# A nanobody against the BRCT domain of a DNA ligase

The starting design was a nanobody of 113 residues, set against the BRCT domain of DNA ligase from Gluconobacter oxydans.

Target sequence: PSEGHLSGKVIVFTGTLTTMSRPEAKAIAERLGAQVTDSVSKKTSLVVLGEKAGSKAKKAAELGIETVDESGWRVLAGL

Starting binder: DVQLVESGGGLVQPGGSLRLSCAASESSFSGDDLAWYRQGPGEQRELVAVIYVDGKPLYADSVKGRFTISRDNAKNMVYLLMSNLRPEDTAVYYCNRLFRGPWGQGTQVTVSS

Backbone model:
Amino acid sequence: PSEGHLSGKVIVFTGTLTTMSRPEAKAIAERLGAQVTDSVSKKTSLVVLGEKAGSKAKKAAELGIETVDESGWRVLAGL
Amino acid sequence: DVQLVESGGGLVQPGGSLRLSCAASESSFSGDDLAWYRQGPGEQRELVAVIYVDGKPLYADSVKGRFTISRDNAKNMVYLLMSNLRPEDTAVYYCNRLFRGPWGQGTQVTVSS
């Protein structure tokens, strides 16, 4: 995918990813123009749920923030 | 808020094809990235395809080469052409703006021999 396709998006990763490390996922997201943060807020565009995702998944649901699993992240990243 | 209406689902044999449509009734899709999702029985909703504002499509590995997402901004429509359908494609299919709710009712696709 083109650089900048995720420009203006704020992404939170939580849980354990199986096809990449969280630092790798962060680097990819930033290359595509996203901001990666550690906590879920109303500014958050997307929460990527790895295995054993915890309180951040609950917070996303409470705030109505969209979530995807790792396969959905791979779609967005063009992998 | 935008109402989203999915249509075009149905019962089809393996190897068959369907074209799903999604319309917004109140406002334009033209400034938005758009997506199709699906949810099988007892499963979580999964992202299947994305089409960005610039027209670039991306697909889940499970559907690459079989599904084609497209958009017609003049008609305020997004489509999903599904070919070579398999039983595991059976699901309710939903369209939406990427990263946003709300969700429509979806359209049921059933692939059965």

Nothing here was measured: the structures were predicted, and every judgment of binding was inferred from them. Residues are numbered sequentially along each chain, without an antibody numbering scheme.

The binder met the target with its framework and two of its complementarity-determining loops, CDR2 and CDR3. Its Leu47 (framework), Leu58 (CDR2) and Leu98 (CDR3) gathered around a target helix bearing Gly72, Val75 and Leu76. Binder Phe99, in CDR3, lay against target Lys9, Leu46 and Leu76. Both its backbone and the binder's framework Tyr37 hydrogen-bonded to target Glu66. In CDR2, Tyr52, Asp54 and Lys56 surrounded His5 on a target loop.

A script chose the replacements, all in the binder, and each candidate was built on the running best and compared with it.

## CDR2 at target His5, and CDR3 at target Leu46

Following Lys56→Arg, the target was predicted to be bound far worse than by the starting design. The lysine had rested against target His5, and the candidate had no reliable placement on the target. Arginine keeps the positive charge but ends in a broader, flat group, which may have fitted poorly among the CDR2 neighbors it had here.

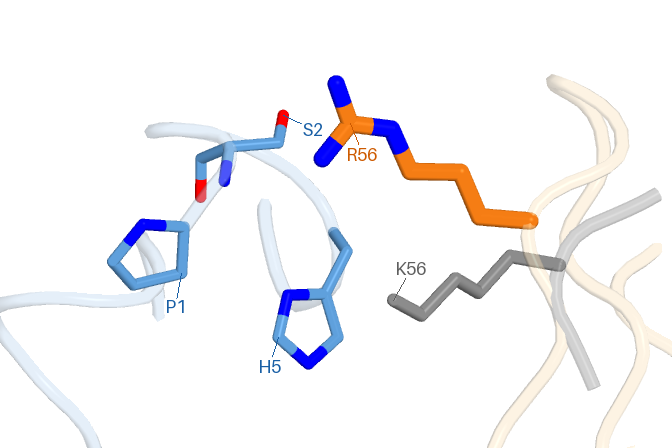
Lys56→Arg is shown with the old side chain in gray, the new one in orange, and target Pro1, Ser2 and His5 in blue. The close-ups each come from a single predicted structure, whose polar contacts are dashed; a bond that most other predictions lack is treated as absent in the text.

Modelling Phe99→Leu suggested far poorer binding. The ring had spanned target Lys9, Leu46 and Leu76, whereas the leucine candidate could not be positioned with confidence. Leucine is also hydrophobic, so the ring's size or flatness probably mattered as well.

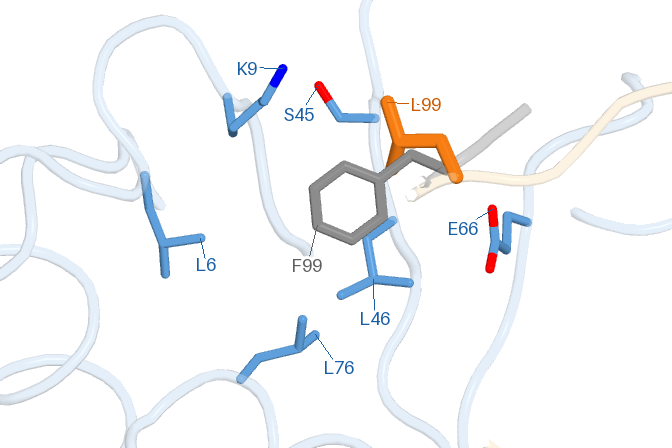
Phe99→Leu is overlaid on the earlier pose, near target Lys9, Leu46 and Leu76.

With the binder carrying Tyr52→Thr, Leu58→Phe and Phe99→Lys, its affinity was expected to fall sharply. Binder Tyr52 had touched target His5 and hydrogen-bonded to the backbone of target Leu76, while binder Leu58 had met target Pro1, Val75, Leu76 and Gly78. No dependable complex emerged. A new positive charge near target Lys9 was one plausible problem, but the three replacements could not be judged separately.

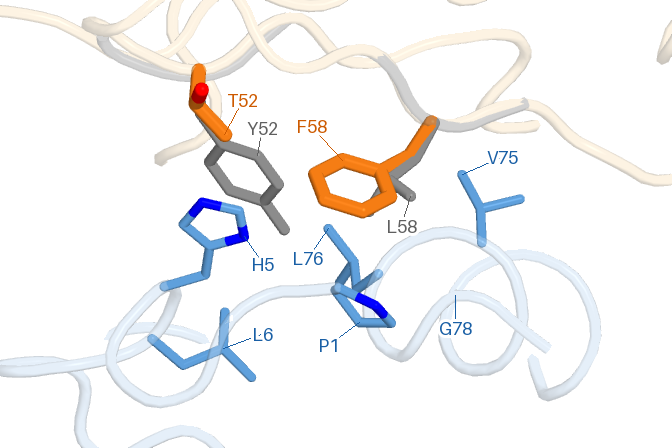
Leu58→Phe and Tyr52→Thr are overlaid on the earlier pose, near target His5, Val75 and Leu76.

For Asp54→Tyr with Leu58→Ile, the computed effect on binding was strongly unfavorable. This pair removed the aspartate that had hydrogen-bonded to target His5 and moved the branch point of the side chain lying on the target helix. Either could have disturbed the fit, and the candidate's placement was too uncertain to show which.

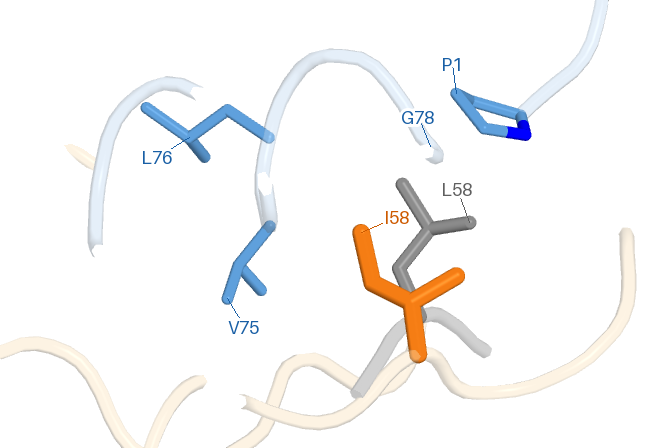
Leu58→Ile appears with target Pro1, Val75, Leu76 and Gly78.

Tyr52→Asn with Asp54→Tyr made a worse predicted binder. Both original CDR2 residues had made hydrogen bonds, to the target's Leu76 backbone and His5 respectively, and no convincing arrangement replaced them. Moving the aromatic ring two places along the loop apparently did not make up for the loss.

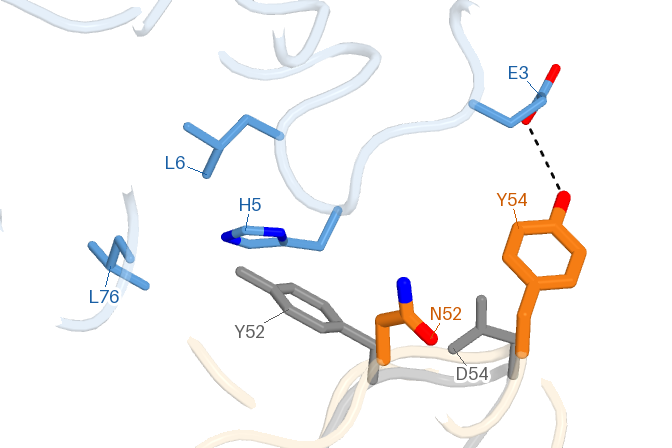
Tyr52→Asn and Asp54→Tyr appear with target Glu3, His5, Leu6 and Leu76.

Predicted binding with Phe99→Gly worsened greatly, and the binder found no settled position. Glycine left no side chain to cover target Leu46 and Leu76. It may also have loosened the CDR3 backbone that had bonded to target Glu66.

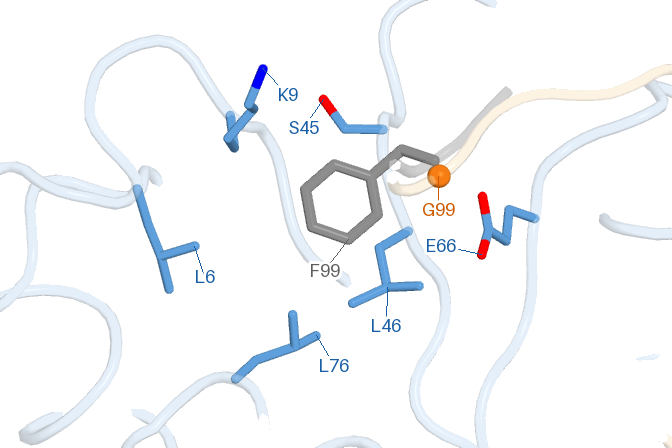
Phe99→Gly is overlaid on the earlier pose, near target Leu46, Glu66 and Leu76.

After Tyr59→Leu and Phe99→Tyr, the target was expected to be bound worse than by the running best, still the starting design. Tyr59 in CDR2 had only grazed target Val75, and the new tyrosine at 99 kept the ring while adding a hydroxyl. With no trustworthy model of this complex, the loss could not be assigned to either replacement.

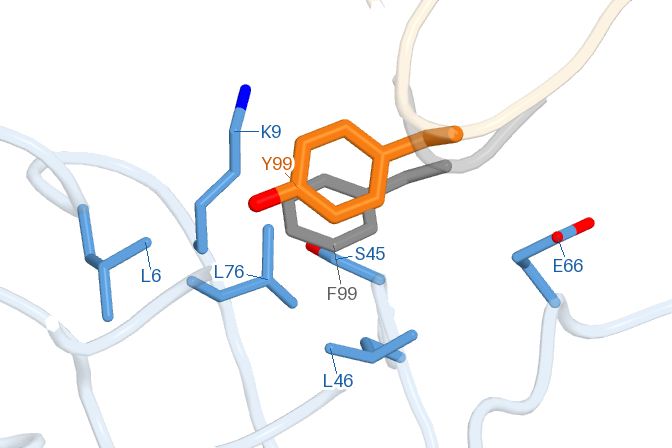
Phe99→Tyr appears with target Lys9, Ser45, Leu46 and Leu76.

## CDR1 and the residues facing the target helix

Evaluating Leu34→Trp suggested better predicted binding, and this candidate became the running best. Neither side chain at this CDR1 position made lasting contact with the target, and elsewhere binder Leu58 lost its contact with target Pro1. The contacts did not explain the gain, though the larger residue may have changed how the binder's loops were supported.

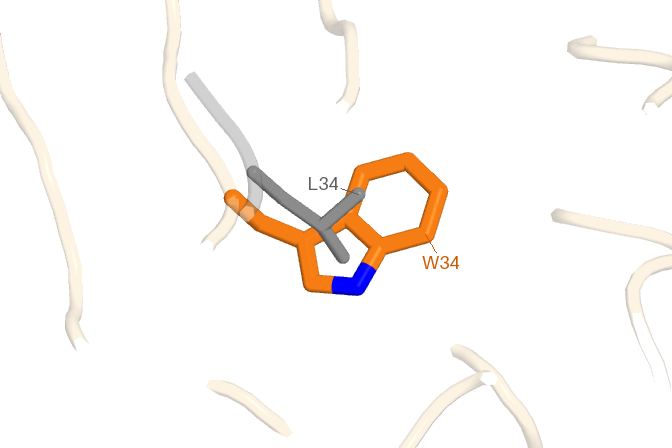
Leu34→Trp is shown, with no target residue near enough to draw.

When the binder also carried Leu58→Phe, its modelled affinity fell steeply. In the running best, the leucine lay against target Gly78. The phenylalanine instead met target Gly4 and His5, and the binder sat differently, suggesting that the ring did not fit where leucine had been.

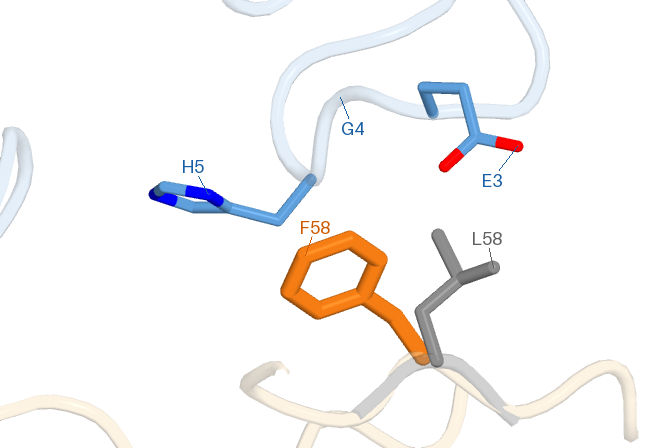
Leu58→Phe appears with target Glu3, Gly4 and His5, with the old binder overlaid on the new pose.

The combination of Val50→Leu, Leu98→Val and Phe99→Gln had a strongly unfavorable predicted effect. Val50 in CDR2 had brushed target Val75, while binder Leu98 and Phe99 had both covered target Leu76. The candidate could not be placed reliably. Shortening one CDR3 side chain and making the other polar plausibly weakened that hydrophobic cover, although no replacement was isolated.

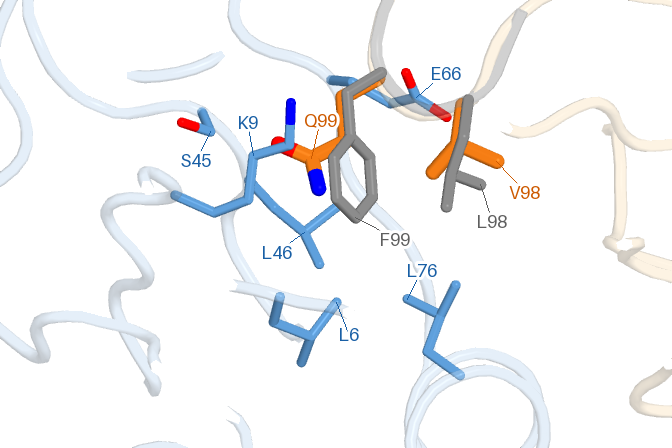
Phe99→Gln and Leu98→Val are overlaid on the earlier pose, near target Lys9, Leu46 and Leu76.

Val50→Trp gave a far worse binder in the prediction. Valine had only just reached target Val75, yet the much larger tryptophan yielded no credible complex. Crowding was a reasonable inference, since a light contact need not mean there is room to grow.

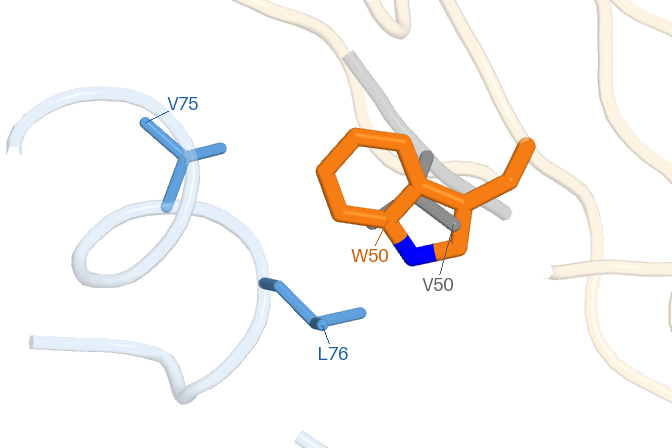
Val50→Trp appears with target Val75 and Leu76.

Computed binding with Leu58→Val worsened. The shorter side chain met target Val75 in place of Gly78, and binder Leu47 lost its contact with target Gly72. Taken with the phenylalanine result, this suggested that position 58 depended on leucine's particular length and shape.

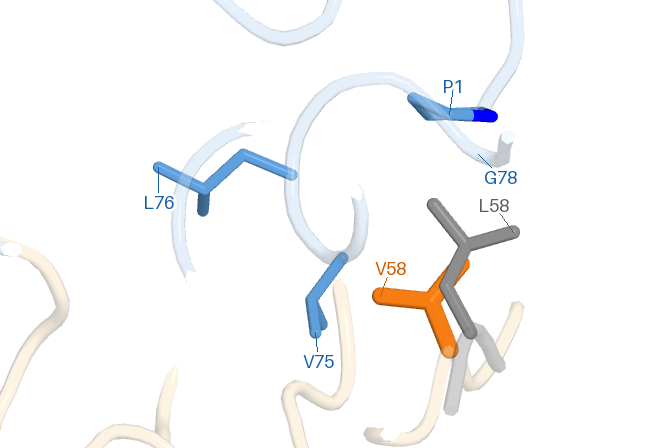
Leu58→Val appears with target Pro1, Val75, Leu76 and Gly78.

## The binder's loops and the rim at target His5 and Glu66

Following Tyr52→Leu and Arg100→Ser, the target was predicted to be bound better than by the running best, and both replacements were carried forward with Trp34. Binder Leu52 still lay against target His5 but lacked the tyrosine's hydrogen bond to the target backbone. In CDR3, Arg100 had scarcely reached target Glu66, whereas Ser100 bonded to it through the binder's backbone.

The changes spread further. Binder Asp54 and Lys56 let go of target His5, while binder Asp61 gained a salt bridge to target Arg74 and binder Lys64 a hydrogen bond to the backbone of target Leu79. The smaller side chains may have let the surfaces settle together differently, but neither could be credited alone.

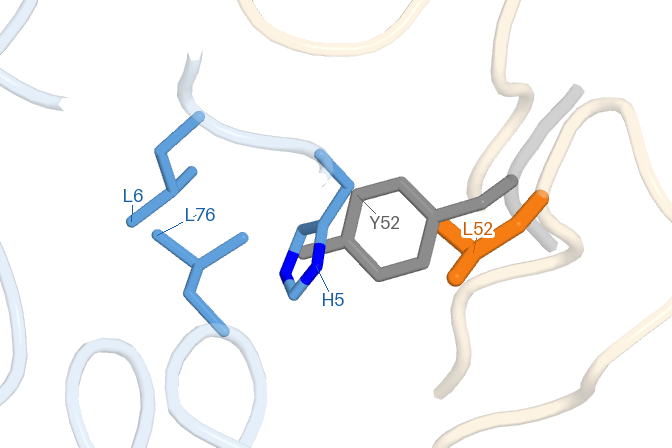
Tyr52→Leu appears with target His5, Leu6 and Leu76.

Modelling Ser30→Arg suggested essentially unchanged binding, and the replacement was not kept. This CDR1 position had no stable contact with the target before or after, which probably explained why added length and charge mattered little.

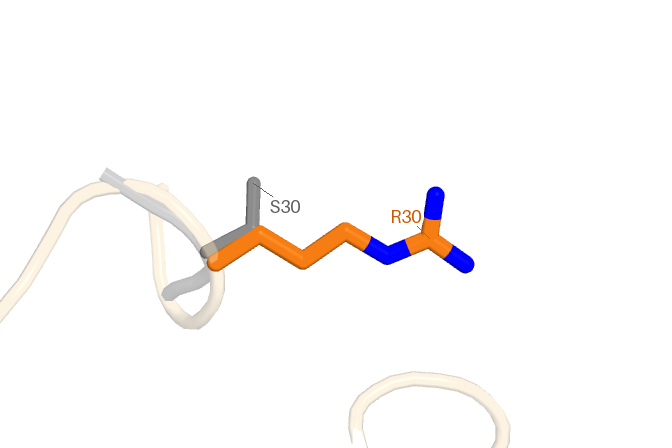
Ser30→Arg is shown, with no target residue near enough to draw.

With Asp32→Tyr, Lys56→Arg and Phe99→Tyr in the binder, its affinity was expected to rise, and all three entered the running best. Position 32 in CDR1 formed no persistent target contact with either side chain. Binder Arg56 hydrogen-bonded to target His5, which the lysine had by then released. Binder Tyr99 kept the ring against target Lys9 and Leu46 but no longer against Leu6 and Leu76, and the salt bridge from binder Asp61 disappeared.

Arginine at 56 had earlier done badly alone, and tyrosine at 99 had been part of a losing pair. The intervening replacements, including leucine at nearby position 52, may have changed what fitted, or Tyr32 may have outweighed their cost. This candidate could not distinguish those explanations.

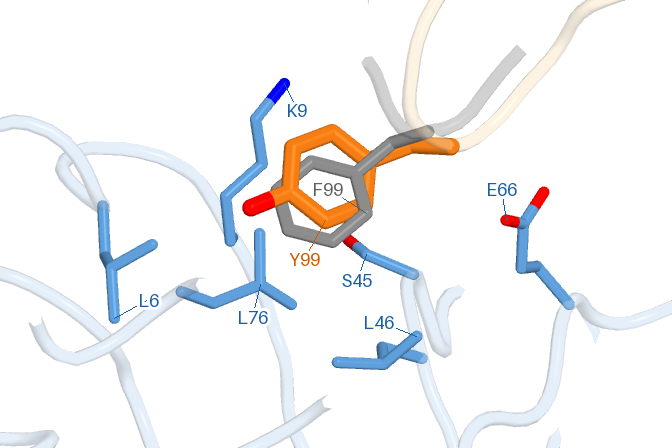
Phe99→Tyr appears with target Leu6, Lys9, Leu46 and Leu76.

For Asn96→Tyr, the computed effect on binding was about neutral, so the running best stood. The CDR3 asparagine had made no regular contact, whereas tyrosine both leaned on target Glu66 and hydrogen-bonded to it. Binder Arg56 meanwhile lost its bond to target His5, so the gain and the loss may have cancelled.

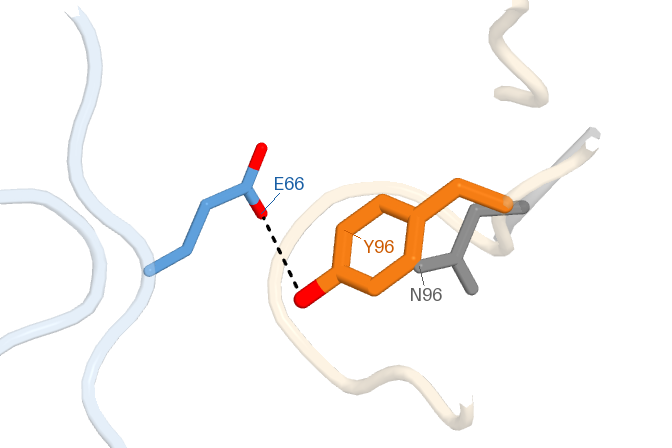
Asn96→Tyr appears with target Glu66.

Gly101→Val produced a better predicted binder and was kept. Glycine at this CDR3 position had not engaged the target consistently, while valine nestled against the target loop formed by Gly64, Ile65 and Glu66. A compact hydrophobic side chain probably helped by extending the buried surface, and it may also have stiffened CDR3.

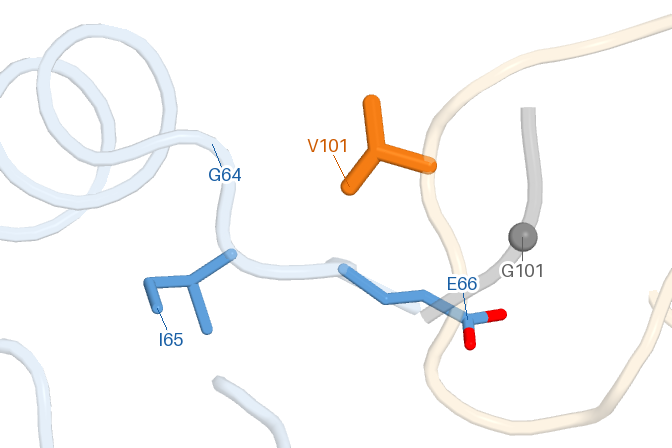
Gly101→Val appears with target Gly64, Ile65 and Glu66, with the old binder overlaid on the new pose.

## The interface as a whole

That candidate was the best overall, with a confidently modelled interface and far better predicted binding than the starting design. It carried Asp32→Tyr, Leu34→Trp, Tyr52→Leu, Lys56→Arg, Phe99→Tyr, Arg100→Ser and Gly101→Val.

Final binder: DVQLVESGGGLVQPGGSLRLSCAASESSFSGYDWAWYRQGPGEQRELVAVILVDGRPLYADSVKGRFTISRDNAKNMVYLLMSNLRPEDTAVYYCNRLYSVPWGQGTQVTVSS

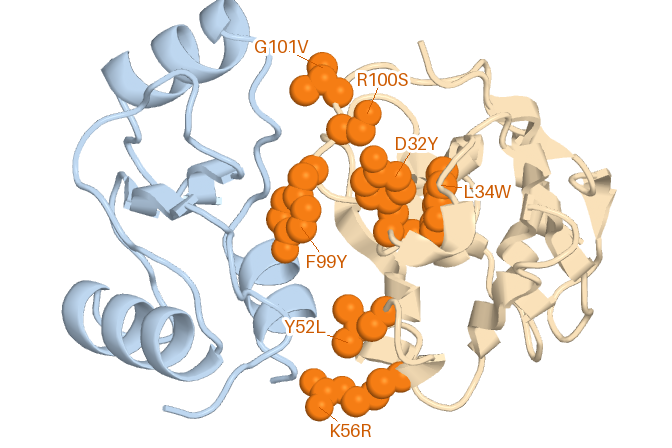
The whole final complex is shown with the target in pale blue, the binder in pale orange, and the side chains that differ from the start as orange spheres.

The predictions favored hydrophobic cover for the target helix around Val75 and Leu76, supplied by binder leucines 47, 58 and 98. Beside them, they favored an aromatic ring at binder position 99, where the final tyrosine lay against target Lys9, Ser45 and Leu46. Hydrogen bonds bordered this patch, from binder Tyr37 and the Tyr99 backbone to target Glu66, and from binder Lys64 to the backbone of target Leu79.

At the edges, the favored design used modest hydrophobic side chains, with binder Leu52 on target His5 and binder Val101 on the target loop from Gly64 to Glu66. Only Val101 and Trp34 improved predicted binding as single replacements, the latter without a steady contact. The others arrived in groups and were supported only in that company.

The predictions disfavored phenylalanine or valine in place of binder Leu58, tryptophan at position 50, and every candidate that gave up the aromatic ring at position 99.